# Minibinder mutations at a helical patch of an MPN domain

The target is an MPN domain-containing protein from Rubrivirga marina: MPRLDVPVFSVRLVRERSHETAVVRTPADAARLCCELLDGFDREVFLAVALSTSSRVIGAHVCHVGTVDASVASPREVFRFCLLCNARSVLVAHNHPSGSLEPSRADVVVSKQLKAAGEAVGVGLVDSLVVGYDGRYTSLVDRGLL

The starting design is a 65-residue minibinder: KKITFEELFEEVVSKVPIDDDEELLDFFLDFLLAFGFYIVENSDDDKDESENVDSFRKFLKKRFN

Modelled complex:
């Protein structure tokens, strides 16, 4: 029996592109998936990808669209999504309007907050990616920033 | 005396008049993020989850009592 009642809301799932074969084991797997999911957006987007215990994609949710106040909107929406879809772990990604792959100081702070909060509720942060055009990306884990 | 993060939340929420499920979830998320921020600012890698929760509980008592 769940400890908390949660509201019912719509969750955008990407099951058709990532169902039986979508497993995220490496940063390259993660980047490929996030670049595909962010394809077609022409503005800043913050994305969460929920993963099962077998690292299969449960679903994906666009947590924020628009201007760069990621420190306010995105962490709350990430965990709302993860708790409602019962995620084991989560991968996050975002783009910059400029196409820059450089993580900002705010990006790092938010990612560390997500990691610490995730440990408390059993939803581990796998990585935080900055994705650019044409499949390019930066991994905060690979950079030693997480 | 070790409590889990969830047990601490239950202790805190018992003091607040929240009956609506959406409001309760929002409060839980705000509480979770406050904990995440606290850990980033005030803890090191040597503490386990139980120690971190206990430290946060003491911080909250000093701030809100």
């Amino acid at each position: 029996m769940p400890r908390l009642d949660v509201p019912v809301f719509s969750v955008r799932l990407v099951r058709e592109r990532s169902h039986e074969t979508a497993v995220v084991r490496t940063p390259a797997d993660a980047a490929r998936l996030c670049c595909e999911l962010l394809d077609g957006f022409d503005r800043e987007v913050f994305l969460a990808v929920a993963l099962s215990t077998s690292s299969r994609v449960i679903g994906a949710h666009v947590c924020h669209v628009g201007t760069v106040d990621a420190s306010v909107a995105s962490p709350r929406e990430v965990f709302r999504f993860c708790l409602l879809c019962n995620a084991r772990s989560v991968l996050v990604a975002h783009n910059h309007p400029s196409g820059s792959l450089e993580p900002s100081r705010a990006d790092v702070v938010v990612s560390k907050q997500l990691k610490a909060a995730g440990e408390a509720v059993g939803v581990g942060l796998v990585d935080s990616l900055v994705v650019g055009y044409d499949g390019r990306y930066t991994s905060l884990v690979d950079r030693g920033l997480l | 005396k070790k409590i889990t993060f969830e047990e601490l939340f239950e202790e805190v929420v018992s003091k607040v008049p929240i009956d609506d499920d959406e409001e309760l979830l929002d409060f839980f998320l705000d509480f979770l993020l406050a904990f995440g921020f606290y850990i980033v600012e005030n803890s090191d890698d040597d503490k386990d989850e139980s120690e971190n929760v206990d430290s946060f509980r003491k911080f909250l008592k000093k701030r809100f009592n």

The site is mostly helical. One stretch of the target offers Pro75, Phe79, Leu83 and Leu84 alongside the positively charged Arg76 and Arg80. Another, from Val109 to Val121, includes the small side chains of Ala116, Ala117 and Ala120. The binder makes most of its starting contacts through helix 2. All structures here are modeled, so every binding effect is a prediction, not a measurement.

## Helix 2 and its flanking helices

The first design carries L29I and ranks lower than the start. The binder's Leu29 lies against the target's Arg76, Phe79 and Arg80, whereas the mutant cannot be placed reliably. Isoleucine branches closer to the backbone, which may fit poorly among the present neighbors.

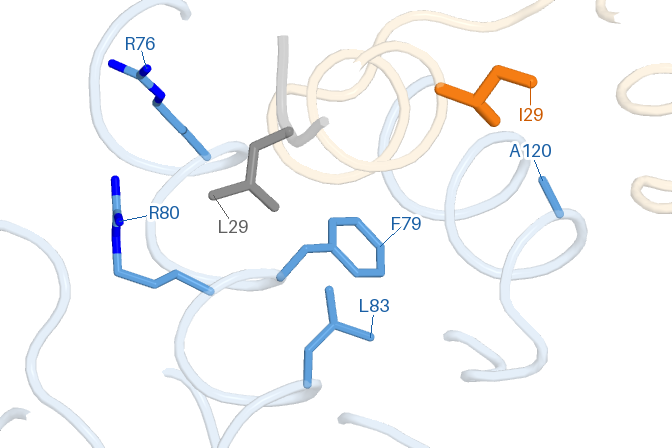
L29I, overlaid on the earlier pose, with the old side chain gray, the new one orange and target residues including Arg76, Phe79 and Arg80 blue. Dashes in these pictures mark polar contacts in a single prediction; a bond that most other predictions lack is treated as absent in the text.

D21Q + L25V + L33M is predicted to bind far worse, with an uncertain binding mode. In helix 2, Asp21 has no lasting contact, Leu25 grazes the target's Pro7 and Arg80, and Leu33 rests on its Pro75 and Arg76. A longer methionine might disturb that fit, but the effects are inseparable.

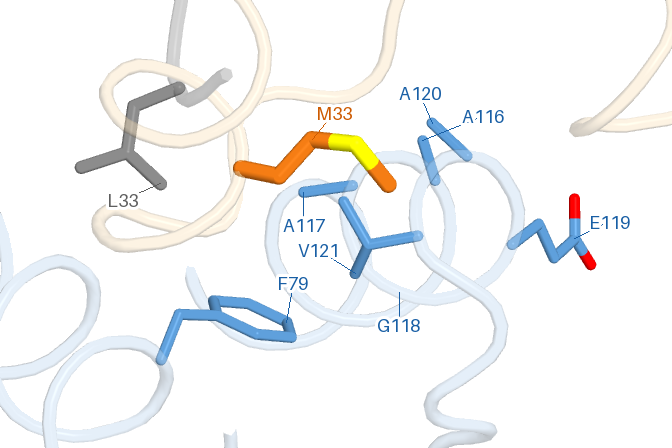
L33M, overlaid on the earlier pose, with target Phe79 and Ala116 through Val121.

F9M + D21A + L32I also ranks much lower and yields no dependable complex. Only Leu32 has steady contacts to lose, with the target's Phe79, Ala117 and Val121. Replacing Phe9 in helix 1 could instead disturb the binder's own packing.

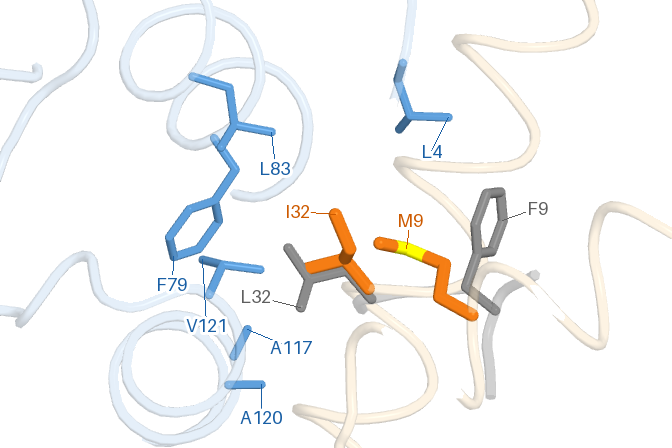
L32I and F9M, overlaid on the earlier pose, near target Phe79, Ala117 and Val121.

E6D + F9S + E49D is expected to reduce affinity sharply, and its placement is unresolved. The binder's Glu6 and Glu49, in helices 1 and 3, only skim the surface around target Ala120. Aspartate and serine are poor helix formers, so a weakened fold is plausible.

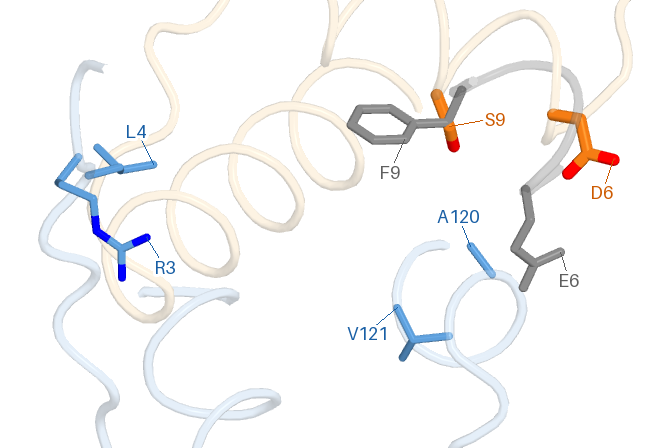
E6D and F9S with target Arg3, Leu4, Ala120 and Val121.

## The interface rim

F37E outperforms the start in silico and becomes the working design. The binder's Phe37 leans on target Gln113, which the glutamate only brushes. Contacts do not explain the gain, though a charged side chain may suit this polar edge better than an aromatic ring.

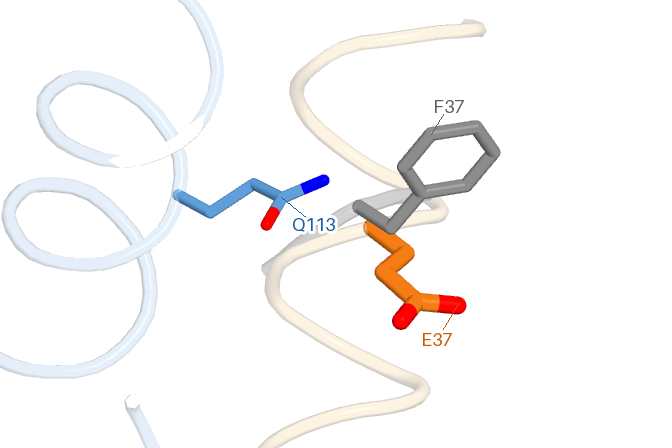
F37E beside target Gln113.

E6R + D21E + L25F is expected to enhance affinity, and all three mutations are kept. Where the binder's Leu25 only grazes target Arg80, Phe25 packs against Arg80, Leu83 and Leu84. Arg6 makes slight contact and Glu21 nothing steady, so the ring's hydrophobic coverage is the likeliest, though unisolated, contributor.

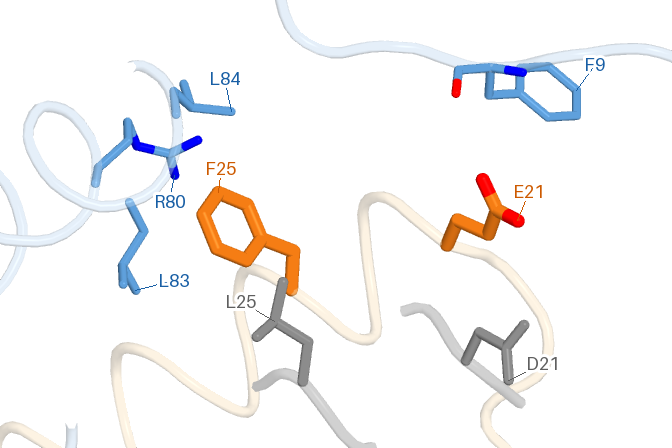
L25F and D21E with target Arg80, Leu83 and Leu84.

## The hydrophobic center

F9A + F28Y + L32A ranks far lower than the working design. Binder Phe28 touches target Leu83 and Val121, but Tyr28 keeps only Val121. Ala32 loses target Phe79 and hardly reaches Ala117 or Val121, while binder Phe5 also leaves Val121. Position 9 stays off the interface. The combined loss of nonpolar packing may explain the drop.

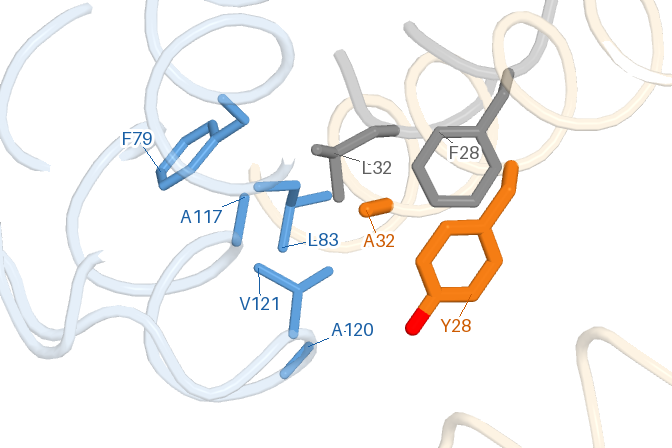
L32A and F28Y facing target Phe79, Leu83, Ala117 and Val121.

F28W + E37R + I39L underperforms badly in silico, leaving no trustworthy pose. Tryptophan may crowd Phe28's space against target Leu83 and Val121. The design also reverses the charge near target Gln113 and reshapes the side chain on Ala116, so the cause is open.

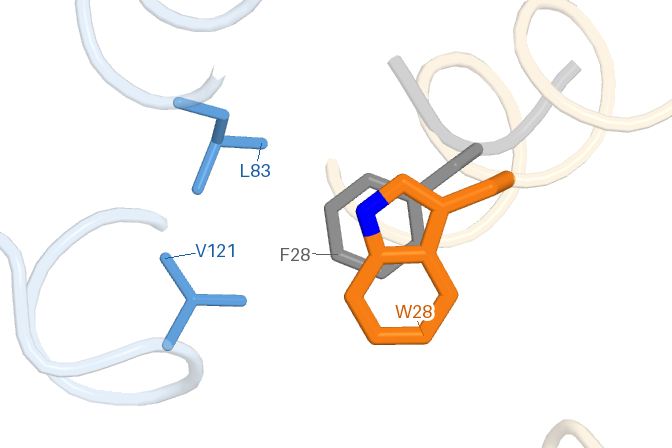
F28W with target Leu83 and Val121.

With F5Y + F25W + L29F, predicted binding is much worse and the complex is uncertain. All three mutations enlarge residues already in contact: Phe5 on target Ala120 and Val121, Phe25 on Arg80, Leu83 and Leu84, and Leu29 on Arg76, Phe79 and Arg80. Together they may overfill the interface.

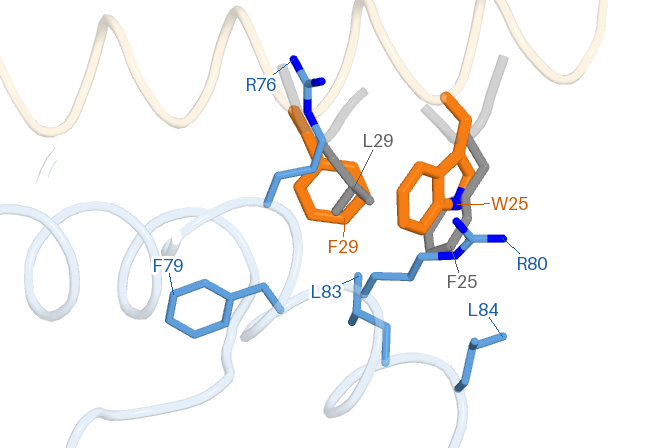
L29F and F25W with target Arg76, Phe79, Arg80, Leu83 and Leu84.

F5Q + L33F + E49D likewise ranks far lower, without a settled binding mode. It makes the binder residue on target Ala120 and Val121 polar, adds bulk by Pro75 and Arg76, and shortens the acid near Glu119. Any of these could contribute.

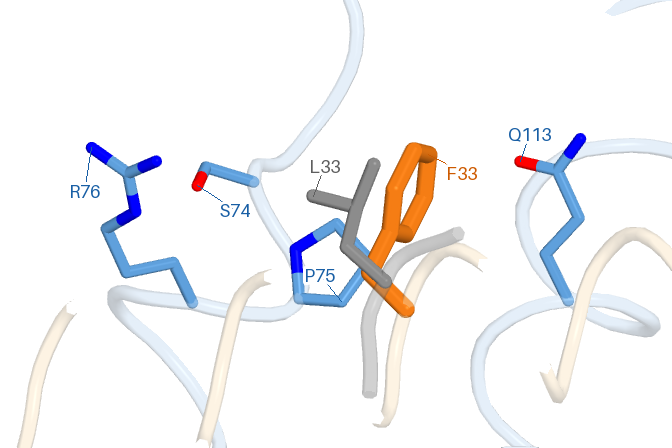
L33F near target Pro75 and Arg76.

F5W + R6N + L32A is expected to reduce affinity greatly. Binder Trp5 keeps target Ala120 but loses Val121, and Asn6 gives up arginine's faint contact there. Ala32 again withdraws from target Phe79. Binder Leu33 picks up Phe79, apparently without compensating.

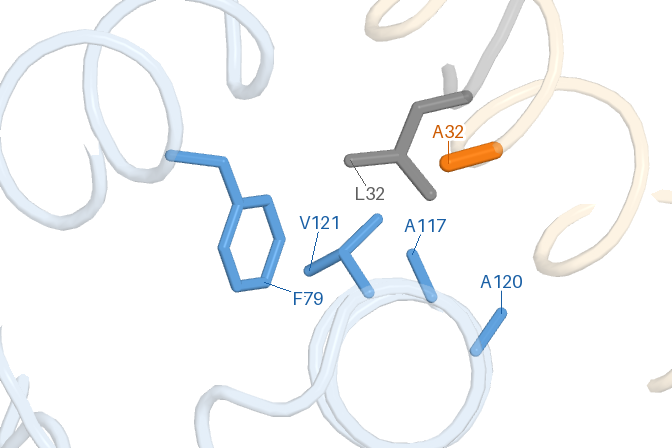
L32A with target Phe79, Ala117, Ala120 and Val121.

F28Y + F31L + L33V ranks higher and becomes the working design. This time binder Tyr28 retains both target Leu83 and Val121, so tyrosine alone is unlikely to explain its earlier showing. Val33 preserves the contacts with target Pro75 and Arg76, and position 31 has none that persist. Unchanged partners leave the gain unexplained.

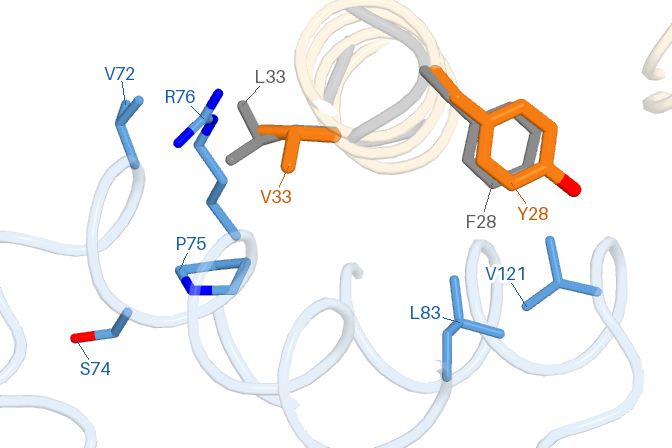
L33V and F28Y with target Pro75, Arg76, Leu83 and Val121.

## The Phe79 region, loops and helix 3

D19E + L29I + D46A is predicted to bind far worse and cannot be positioned with confidence. It revisits isoleucine opposite target Arg76, Phe79 and Arg80. The two binder aspartates sit in loops without steady target contacts, so any effect of theirs probably acts through the fold.

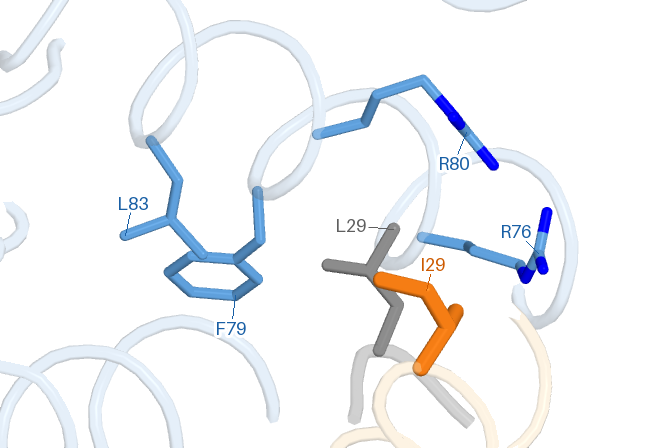
L29I, overlaid on the earlier pose, with target Arg76, Phe79, Arg80 and Leu83.

L29I + L32A + E49L outperforms the working design in silico and replaces it. Binder Ile29 keeps leucine's partners and adds target Leu83, while Ala32 gives up Phe79. Leu49 stays on target Glu119, removing a like-charge pairing but also a hydrogen bond to the Ala120 backbone. Binder Phe35 gains Ala116, Phe5 loses Val121 and Val33 loses Arg76.

Both L29I and L32A have previously appeared only in lower-ranking designs. Shrinking position 32 may let helix 2 settle so that isoleucine fits, although E49L could also account for the gain.

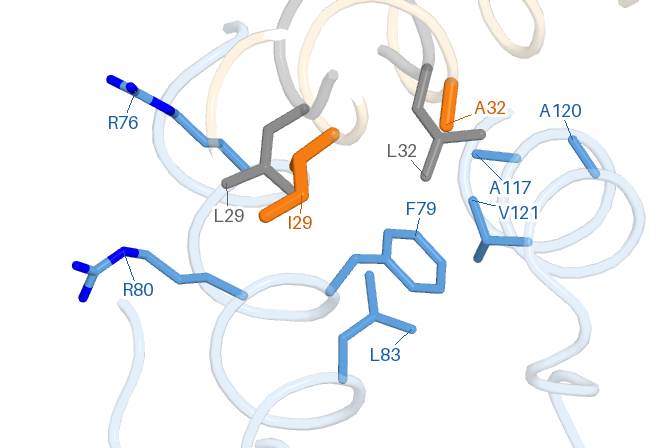
L29I and L32A with target Arg76, Phe79, Arg80, Leu83, Ala117 and Val121.

## Around Ala116 and across the binder

I39V is predicted to bind better and is carried forward. Both binder side chains rest on target Ala116. Valine is one carbon smaller and may sit more comfortably there, but no new contact accounts for the result.

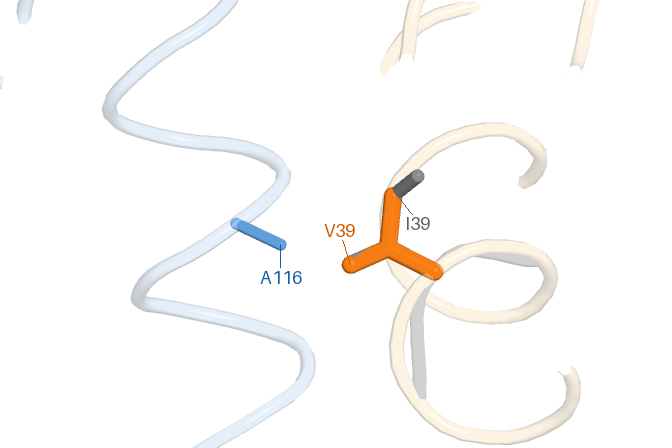
I39V against target Ala116.

G36Y ranks much lower, and no reliable pose emerges. Binder Gly36 lightly meets target Gln113, Ala116 and Ala117. The helices probably approach too closely here to admit a ring.

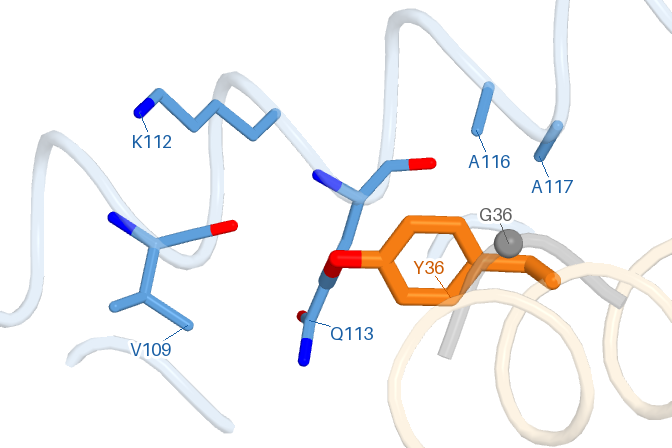
G36Y with target Val109, Lys112, Gln113, Ala116 and Ala117.

V13A ranks about the same, so the working design keeps valine. Neither side chain at this helix 1 position holds a target contact, consistent with the neutral result.

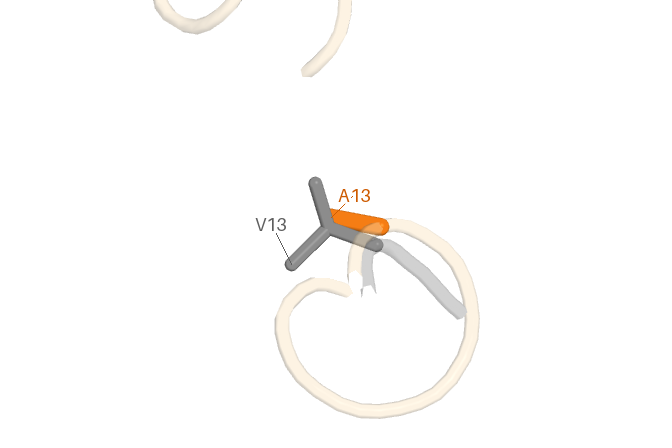
V13A, with no target residue close enough to draw.

I29L + E37F + L49E, which restores three starting residues, underperforms in silico. Binder Leu29 loses target Leu83, Phe37 returns to Gln113, and Glu49 only grazes Glu119 and Ala120. Binder Val33 regains Arg76, while Phe35 loses Ala116. The result supports the three earlier mutations as a group without separating them.

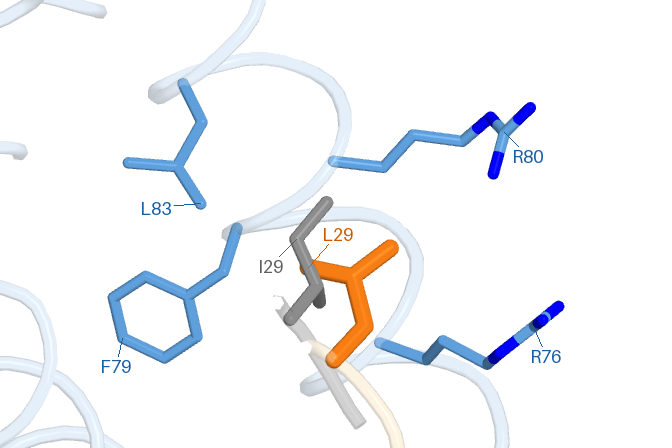
I29L with target Arg76, Phe79, Arg80 and Leu83.

## The whole interface

The best design is the one completed by I39V. It ranks far higher than the start, with a confidently predicted interface, and carries E6R + D21E + L25F + F28Y + L29I + F31L + L32A + L33V + F37E + I39V + E49L.

Its sequence is: KKITFRELFEEVVSKVPIDDEEELFDFYIDLAVAFGEYVVENSDDDKDLSENVDSFRKFLKKRFN

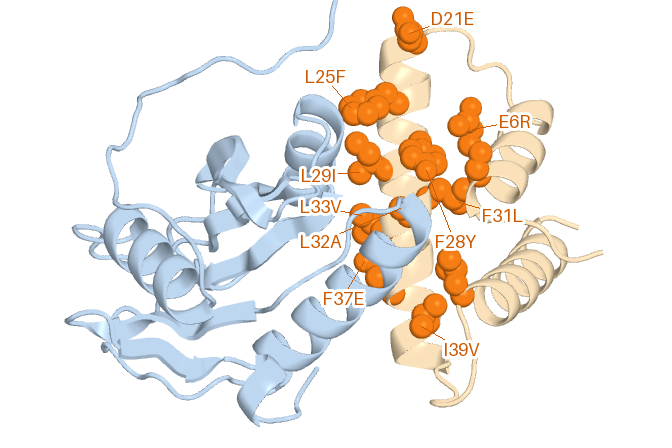
The final complex, with the target pale blue, the binder pale orange and side chains that differ from the start as orange spheres.

The predictions favor a closely fitted, largely nonpolar face on helix 2. Binder Phe25, Tyr28 and Ile29 surround target Leu83 and extend to Phe79, Leu84 and Val121. Compact Val33 meets target Pro75, Phe35 and Val39 cover Ala116, and Val40 lies on Lys112 and Gln113. From the flanking helices, Phe5 rests on target Ala120 and Leu49 on Glu119.

Acidic binder residues complement the target's arginines: Glu22 pairs with Arg80, Asp30 with Arg76, and Asp26 with both, although no mutation tests these salt bridges. At position 37, glutamate is preferred to phenylalanine.

The clearest thing to avoid is bulk at Gly36. Tryptophan at 5, 25 or 28, phenylalanine at 29, methionine or phenylalanine at 33, and replacements of Phe5 or Phe9 also look unfavorable, though each appears only alongside other mutations. Ile29 and Ala32 are favored only as a pair accompanied by Leu49, so side chains on this face are best chosen with their neighbors in mind.